# Ranking antibody variants against an Enterococcus VbhA domain protein

Look first at a phenylalanine, one residue from the end of the target chain. In our starting antibody Fv, several heavy-chain side chains gathered around it, while the light chain lay across the neighbouring helical surface. The target was an antitoxin VbhA domain-containing protein from Enterococcus.

Here is the target: MDKSINKLVRNYQLEKANLANTKQKIISAVLEGLVNQTEAMTVKEAREYINETFNQYCGIEEIRADVTKNFEEYISHRKLFS

And here is the starting design: VH: QVQLQESGPGLVKPSETLSLTCTVSGFSSSNYIIHWVRQAPGKGLEWLGVIATNGIAPYNTPFTSRLTISVDTSKNQFSLKLSSVTAADTAVYYCARHARVYLDHWGQGTLVTVSS VL: EIVLTQSPDFQSVTPKEKVTITCRASQSVQTFLHWYQQKPDQSPKLLIKHVTILESGIPSRFSGSGSGTDFTLTINSLEAEDAATYYCQQMKSLPYTFGQGTKLEIK

Co-folded model of the target and the binder:
């Protein structure tokens, strides 16, 4: 196998892994921020906040979808104990 | 400053009821969520259950018939009772604060030995 | 019930080396995966929350990564004080569960 092709494949795999790690860091940080910002709100207010504010600041749909999914899970936990 | 302190008898006889108290202070809200976790000597952490001041108290499946977790909000106290104990229940018992969806403060733990 | 399986169970490590501990969940826990450190004869301490976020006061040599079912705790340059048992925990679904633990010792 051509050594230059093998190097390109390894570089692609490294960049793909780095992108996945960066995506997870973004999701975790955004979720933490949303939870902090909405802690004192009612569940209804928190949902309104995320729909109105998060859509304005996050233009990348796959990150928005993942953050929204995680936030709804947090709300489910919050409702269970409130 | 958040503080949690477990207390109770260090020795319990087999078949009797283990009874522990977690006294809490320094919480900024009136709705406290407290978990109980135990650790047998040389073993890992085992989640027992959780309770909030609203009285909702889910338990880990193996303990549903023997475990009671309760709260006395007037004393800022959370109680754990485990009935029909055996030597397998010998462990350090911890209470821990549920912040959002993680356990950010833990008590020092109290060792309970089940022995004749 | 979501089972968390850590690897390795035990590791003897030289100071200043990079340490990697893994946690695998039997089903997706989303970002509800947290790491705790327990030093000998001490209570567990929250180390990393939501996969990647260091708790206040935790040194930057600690980091977390992963997603869904496969997670990693990394200690970039091990210090002697990092000798401890490390646990992952999921709080996605009841009953909440811990991994079996990974014990790190200094060579």
């Amino acid at each position: 196998m051509d050594k230059s092709i093998n190097k390109l494949v390894r570089n692609y795999q490294l960049e793909k892994a780095n992108l996945a790690n960066t995506k997870q860091k973004i999701i975790s940080a955004v979720l933490e921020g949303l939870v902090n910002q909405t802690e004192a709100m009612t569940v209804k207010e928190a949902r309104e906040y995320i729909n109105e504010t998060f859509n304005q600041y996050c233009g990348i749909e796959e990150i928005r979808a993942d953050v929204t999914k995680n936030f709804e899970e947090y709300i489910s936990h919050r409702k269970l104990f409130s | 400053q958040v503080q949690l302190q477990e207390s109770g008898p260090g020795l319990v006889k087999p078949s009797e009821t283990l009874s522990l108290t977690c006294t809490v202070s320094g919480f900024s809200s009136s709705n406290y969520i407290i978990h109980w976790v135990r650790q047998a000597p040389g073993k890992g952490l085992e989640w027992l259950g959780v309770i909030a001041t609203n009285g909702i108290a889910p338990y880990n499946t193996p303990f549903t018939s023997r475990l009671t977790i309760s709260v006395d909000t007037s004393k800022n106290q959370f109680s754990l009772k485990l009935s029909s104990v055996t030597a397998a229940d010998t462990a350090v018992y911890y209470c821990a604060r549920h912040a959002r969806v993680y356990l950010d403060h833990w008590g020092q733990g109290t060792l309970v030995t089940v022995s004749s | 019930e979501i089972v968390l399986t850590q690897s390795p169970d035990f590791q003897s490590v030289t100071p200043k080396e990079k340490v990697t501990i893994t946690c695998r969940a039997s089903q997706s826990v989303q970002t509800f995966l947290h790491w705790y450190q327990q030093k000998p004869d001490q209570s567990p301490k929250l180390l990393i929350k939501h996969v990647t976020i260091l708790e206040s006061g935790i040194p930057s040599r600690f980091s977390g990564s992963g997603s869904g079912t496969d997670f990693t705790l990394t200690i970039n340059s091990l210090e002697a004080e990092d000798a401890a048992t490390y646990y992952c925990q999921q709080m996605k679904s009841l009953p909440y569960t811990f991994g079996q633990g990974t014990k790190l010792e200094i060579k």

Every structure and change in binding that follows was computed, not measured. I'll mark the antibody's heavy- and light-chain residues HC and LC, and any residue without a chain label belongs to the target. Numbering runs sequentially along each chain, rather than by an antibody scheme. Each variant was built on, and compared with, the best design so far, which I'll call the template.

## Variant 1

The model suggested that LC T31->N + LC K92->E left affinity far lower than before. LC T31 had hydrogen-bonded to the target's N70, and LC K92 had formed a salt bridge with E73. The variant had no reliable pose, so its contacts were unknown. A glutamate facing E73 could well have been repelled, though either swap may have contributed.

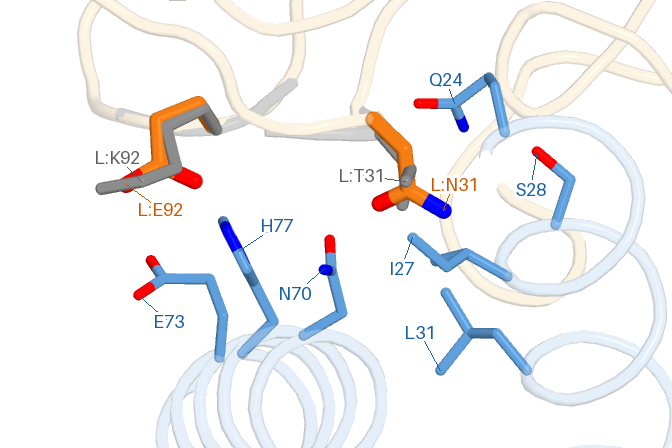
LC T31->N + LC K92->E laid onto the template's pose near N70 and E73, with old side chains gray, new ones orange and target residues blue. Throughout, dashed lines are the polar contacts of just the one model drawn; the description keeps to bonds found in a majority of the models.

## Variant 2

The predicted consequence of HC R100->N + LC F32->Y was greatly weakened binding. HC R100 had reached V35, N36 and E39, while LC F32 had nestled against N70, E73 and Y74. Again the complex could not be placed with confidence. Tyrosine's extra hydroxyl might have crowded that niche, but there were no new contacts to check this against.

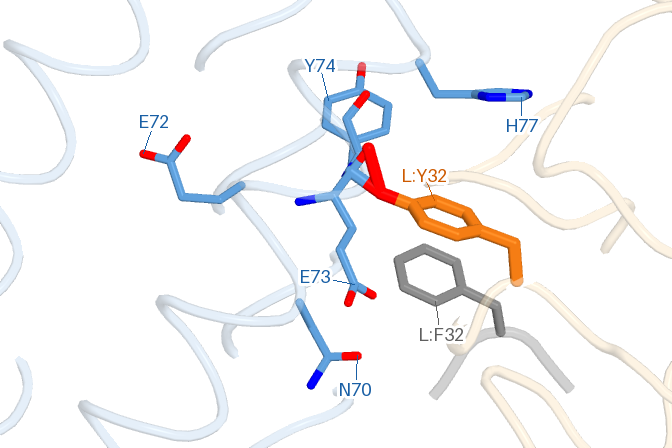
LC F32->Y beside the target's N70, E73 and Y74.

## Variant 3

For HC P58->H, predicted affinity rose. The proline, in CDR-H2, had only grazed F81, our phenylalanine. Histidine rested against it and hydrogen-bonded to the backbone of L80, which a proline side chain cannot do. HC I56 also settled onto F81 and S82, although HC H98 let go of F81 and HC N54 of S82. A fuller grip on the helix end probably explained the gain, and this became the template.

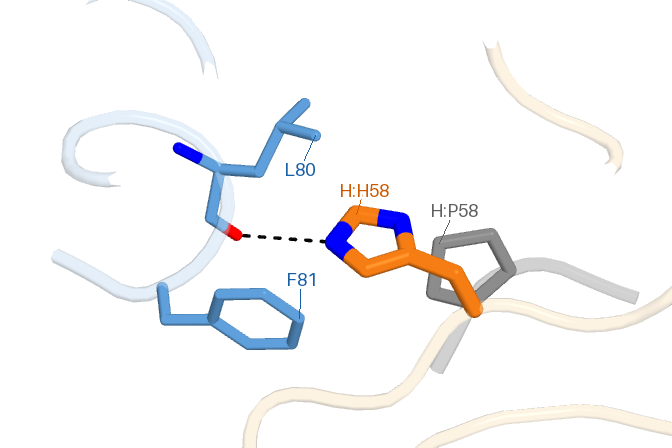
HC P58->H beside the target's L80 and F81.

## Variant 4

Set against that template, HC V50->M + LC M91->L underperformed in the prediction. At HC 50, methionine contacted F81 as valine had. In CDR-L3, however, LC M91's backbone hydrogen bond to H77 disappeared, and leucine made no lasting contact. Leucine has the same backbone atoms, so the loop may have shifted in response to either swap.

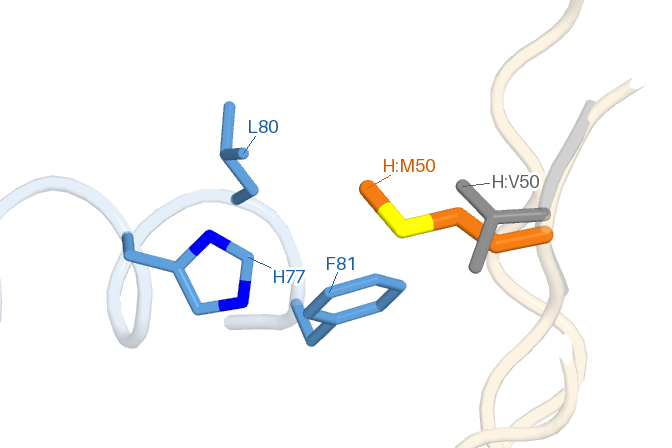
HC V50->M near the target's H77, L80 and F81.

## Variant 5

With HC A52->E, the model put affinity far below the template's. This small CDR-H2 alanine had sat directly against F81, and with glutamate no trustworthy pose emerged. My reading is that a longer, charged side chain had neither room nor a compensating charge beside that nonpolar ring.

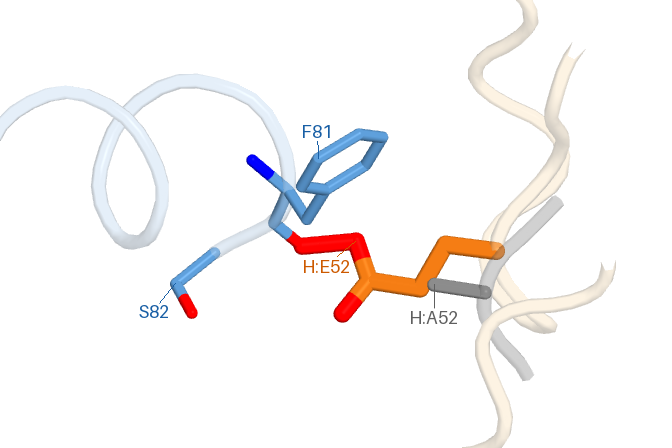
HC A52->E beside the target's F81 and S82.

## Variant 6

The computed result of HC R100->S + HC V101->L was stronger binding. Both positions lie in CDR-H3. Serine gave up the salt bridge to E39 but kept the contacts with V35 and N36. Leucine, one carbon larger than valine, still touched H77 and now reached Y74. Meanwhile LC T31 picked up Q24, S28 and L31. Added hydrophobic contact was a plausible cause, though this pair alone could not show it. Both swaps went into the template.

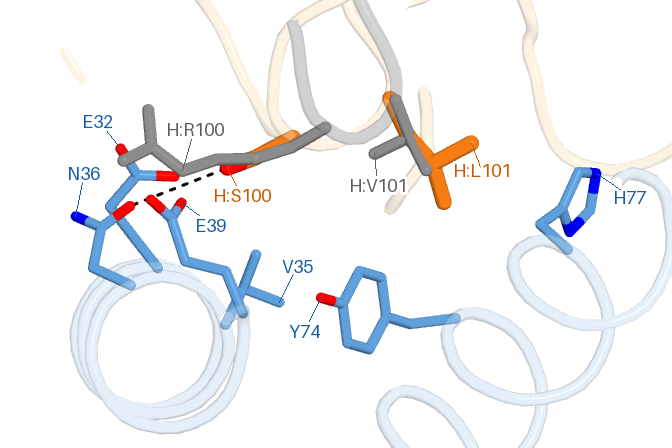
HC R100->S + HC V101->L with the target's V35, N36, E39, Y74 and H77.

## Variant 7

For LC Q30->S, modelled affinity fell. The CDR-L1 glutamine had lain along K69 and E73. The shorter serine hydrogen-bonded to E73, but that packing was gone, and so was LC K92's salt bridge to E73. One new hydrogen bond apparently did not repay those losses.

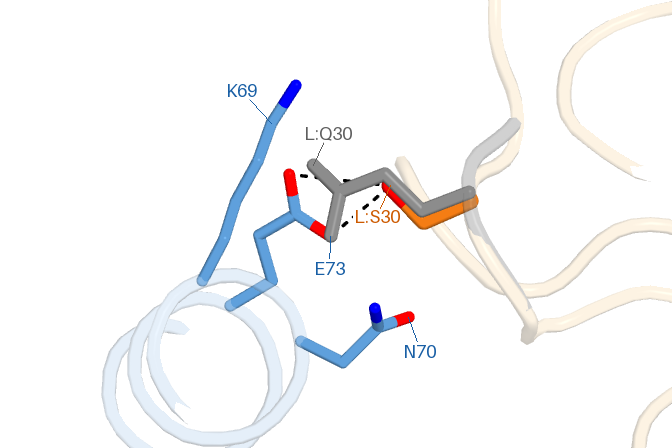
LC Q30->S near the target's K69, N70 and E73.

## Variant 8

HC H98->E + HC S100->R roughly matched the template in the prediction. HC H98 had made no stable contact, whereas glutamate touched H77 and hydrogen-bonded to it. Arginine added salt bridges to E32 and E39, while LC H50 lost contact with L31. Why no gain? Charged groups must shed water to pair up, and that cost may have cancelled the benefit. The template stayed.

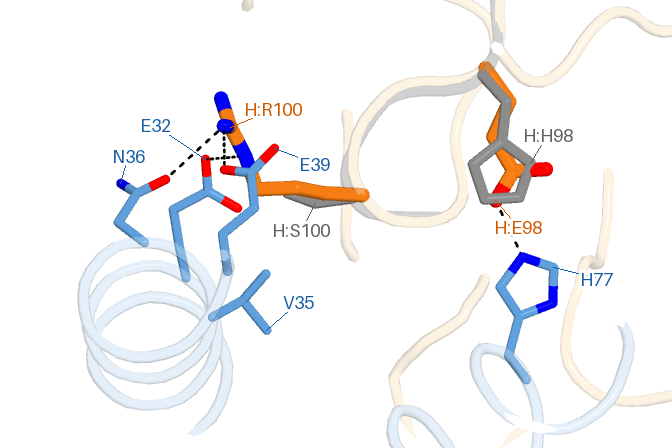
HC H98->E + HC S100->R with the target's E32, E39 and H77.

## Variant 9

The model suggested that HC A99->F + HC S100->R left affinity about where it was. Alanine had had no steady partner, and the much larger phenylalanine merely brushed E39, so its ring probably found little to cover. Arginine again paired with E32 and E39, but LC K49 lost its own bridge to E32. Neither swap was kept.

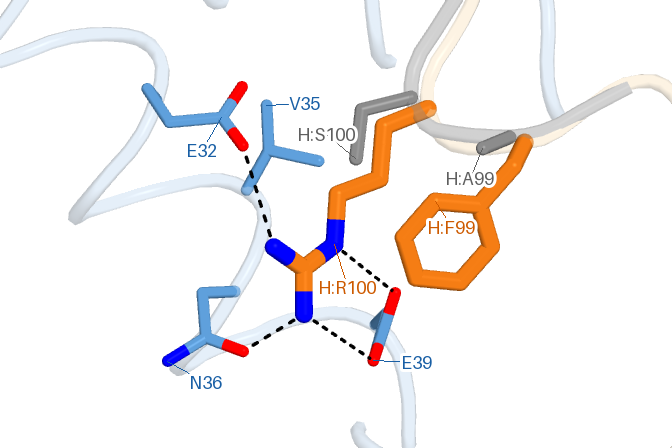
HC A99->F + HC S100->R near the target's E32, V35, N36 and E39.

## Variant 10

The expected consequence of HC S100->R alone was essentially preserved binding. Arginine kept serine's partners, V35 and N36, and added salt bridges to E32 and E39 to no clear advantage, so serine stayed. Notice that this undid half of variant 6 without undoing its gain, which points to HC V101->L as the swap that mattered there.

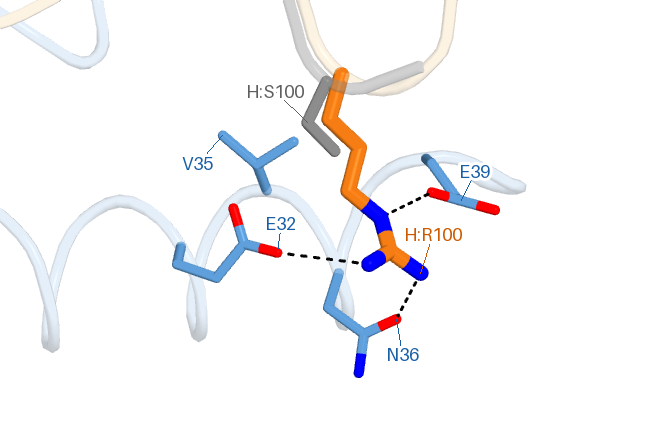
HC S100->R beside the target's E32, V35, N36 and E39.

## Variant 11

For LC T31->R + LC K49->R, predicted affinity fell sharply. The framework swap at LC 49 preserved the salt bridge to E32. At LC 31, arginine reached Q24, I27, S28 and N70, but lost threonine's hydrogen bonds to N70 and its packing on L31. CDR-H3 also lost contacts with E32, V35 and N36. I suspect that extra bulk at LC 31 unsettled the fit, although neither swap was tried alone.

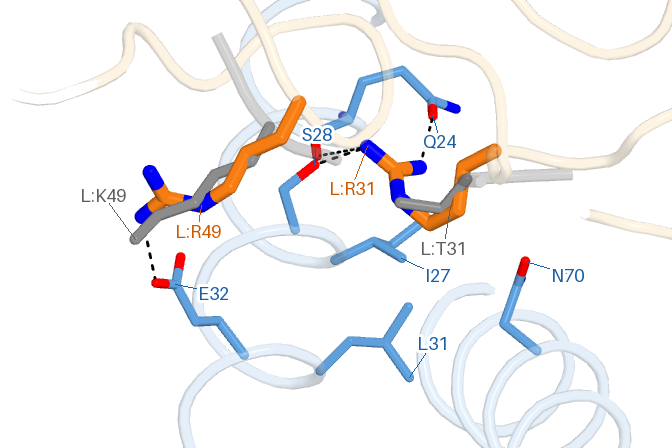
LC T31->R + LC K49->R among the target's Q24, I27, S28, E32 and N70.

## Variant 12

In the computed ranking, LC H50->D + LC T52->Q stood far behind the template. In CDR-L2, histidine had engaged S28, L31 and E32, whereas aspartate scarcely reached S28. Glutamine retained threonine's contact with Q24 but lost K25 and the hydrogen bond to S28. The loop seemed to loosen from this helix, perhaps partly because the new negative charge sat near E32.

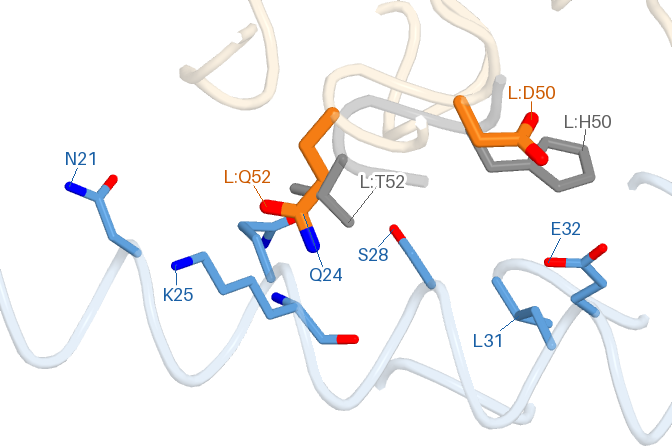
LC H50->D + LC T52->Q along the target's Q24, K25, S28, L31 and E32.

## Variant 13

According to the model, HC I56->E + LC V51->I left affinity about the same. At LC 51, isoleucine met Q24 just as valine had. At HC 56, glutamate gave up F81 and S82 and only skimmed L80. HC N54 and HC H58 lost their hydrogen bonds to the target's backbone, while HC H98 regained F81. The contacts did not explain why these losses cost so little. The template was unchanged.

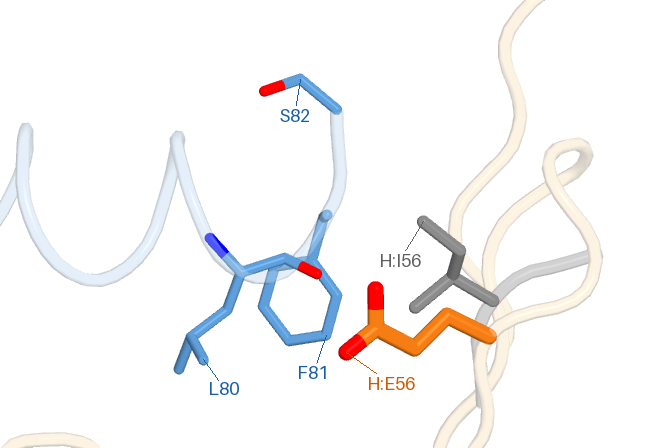
HC I56->E near the target's L80, F81 and S82.

## Variant 14

The predicted effect of HC H58->L + LC Q30->R was weaker binding. Leucine still covered L80 and F81 but could not supply histidine's hydrogen bond. Arginine kept K69 and traded E73 for N70, and elsewhere LC L94 slipped off L80. Either swap could have been responsible, though the loss of packing on E73 echoed variant 7.

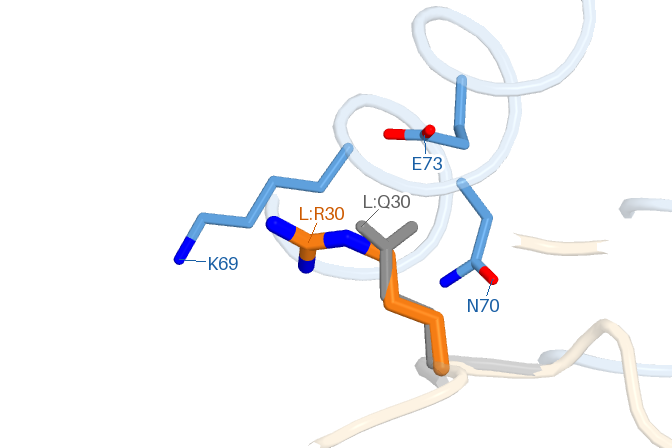
LC Q30->R beside the target's K69, N70 and E73.

## Variant 15

Against the template, LC H50->L + LC Y96->V came out ahead in the prediction. Leucine kept the backbone hydrogen bond to S28, gave up L31, and leaned on E32 instead of hydrogen-bonding to it. Valine lost tyrosine's contacts with H77. CDR-H3 readjusted too: HC L101 exchanged H77 for V35, and HC S100 left V35 and N36 to bond with E39. The surfaces may have seated better, but the contacts did not establish why, or which swap helped. Both were kept.

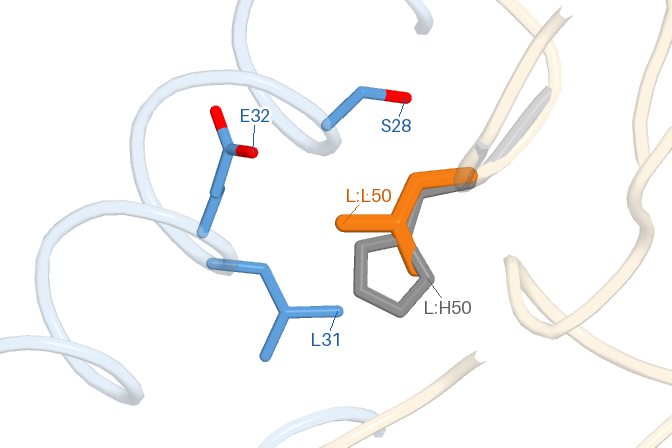
LC H50->L beside the target's S28, L31 and E32.

## What this target wants from a binder

Variant 15 was the best overall, with a confidently modelled interface and predicted binding far better than the start's. It carried HC P58->H + HC R100->S + HC V101->L + LC H50->L + LC Y96->V.

Here is its sequence: VH: QVQLQESGPGLVKPSETLSLTCTVSGFSSSNYIIHWVRQAPGKGLEWLGVIATNGIAHYNTPFTSRLTISVDTSKNQFSLKLSSVTAADTAVYYCARHASLYLDHWGQGTLVTVSS VL: EIVLTQSPDFQSVTPKEKVTITCRASQSVQTFLHWYQQKPDQSPKLLIKLVTILESGIPSRFSGSGSGTDFTLTINSLEAEDAATYYCQQMKSLPVTFGQGTKLEIK

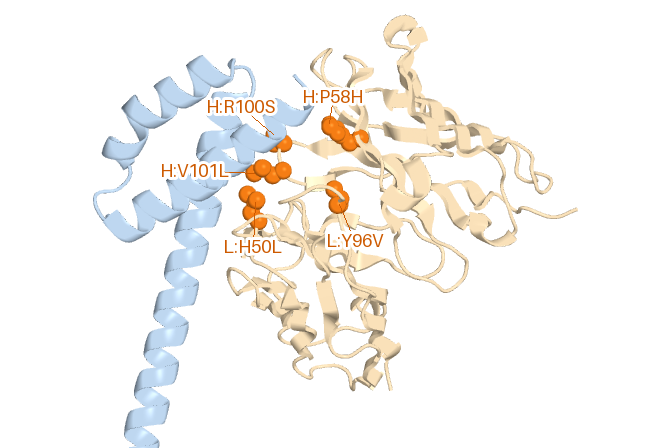
The whole final complex, with the target pale blue, the binder pale orange and side chains that differ from the start as orange spheres.

So, back to our phenylalanine. The predictions favored a largely nonpolar cradle around F81, formed by HC I33, HC V50 and a small HC A52, with histidine at HC 58 also reaching L80. In the middle of the site, they favored leucine at HC 101, which ended up against L31, V35 and Y74. Serine and arginine served about equally at HC 100.

On the light chain, the favored design kept glutamine at LC 30 along K69 and E73, aromatic LC F32 against Y74, and compact, hydrogen-bonding threonines at LC 31 and LC 52. Lysines at LC 49 and LC 92 met E32 and E73. LC L50 and LC V96 were supported only as a pair.

The predictions argued against glutamate at HC 52 and serine at LC 30. With less certainty, because those swaps came in pairs, they also argued against bulk at LC 31 and acidic residues at LC 50 or LC 92. On the whole, they favored a close fit on this surface over extra salt bridges.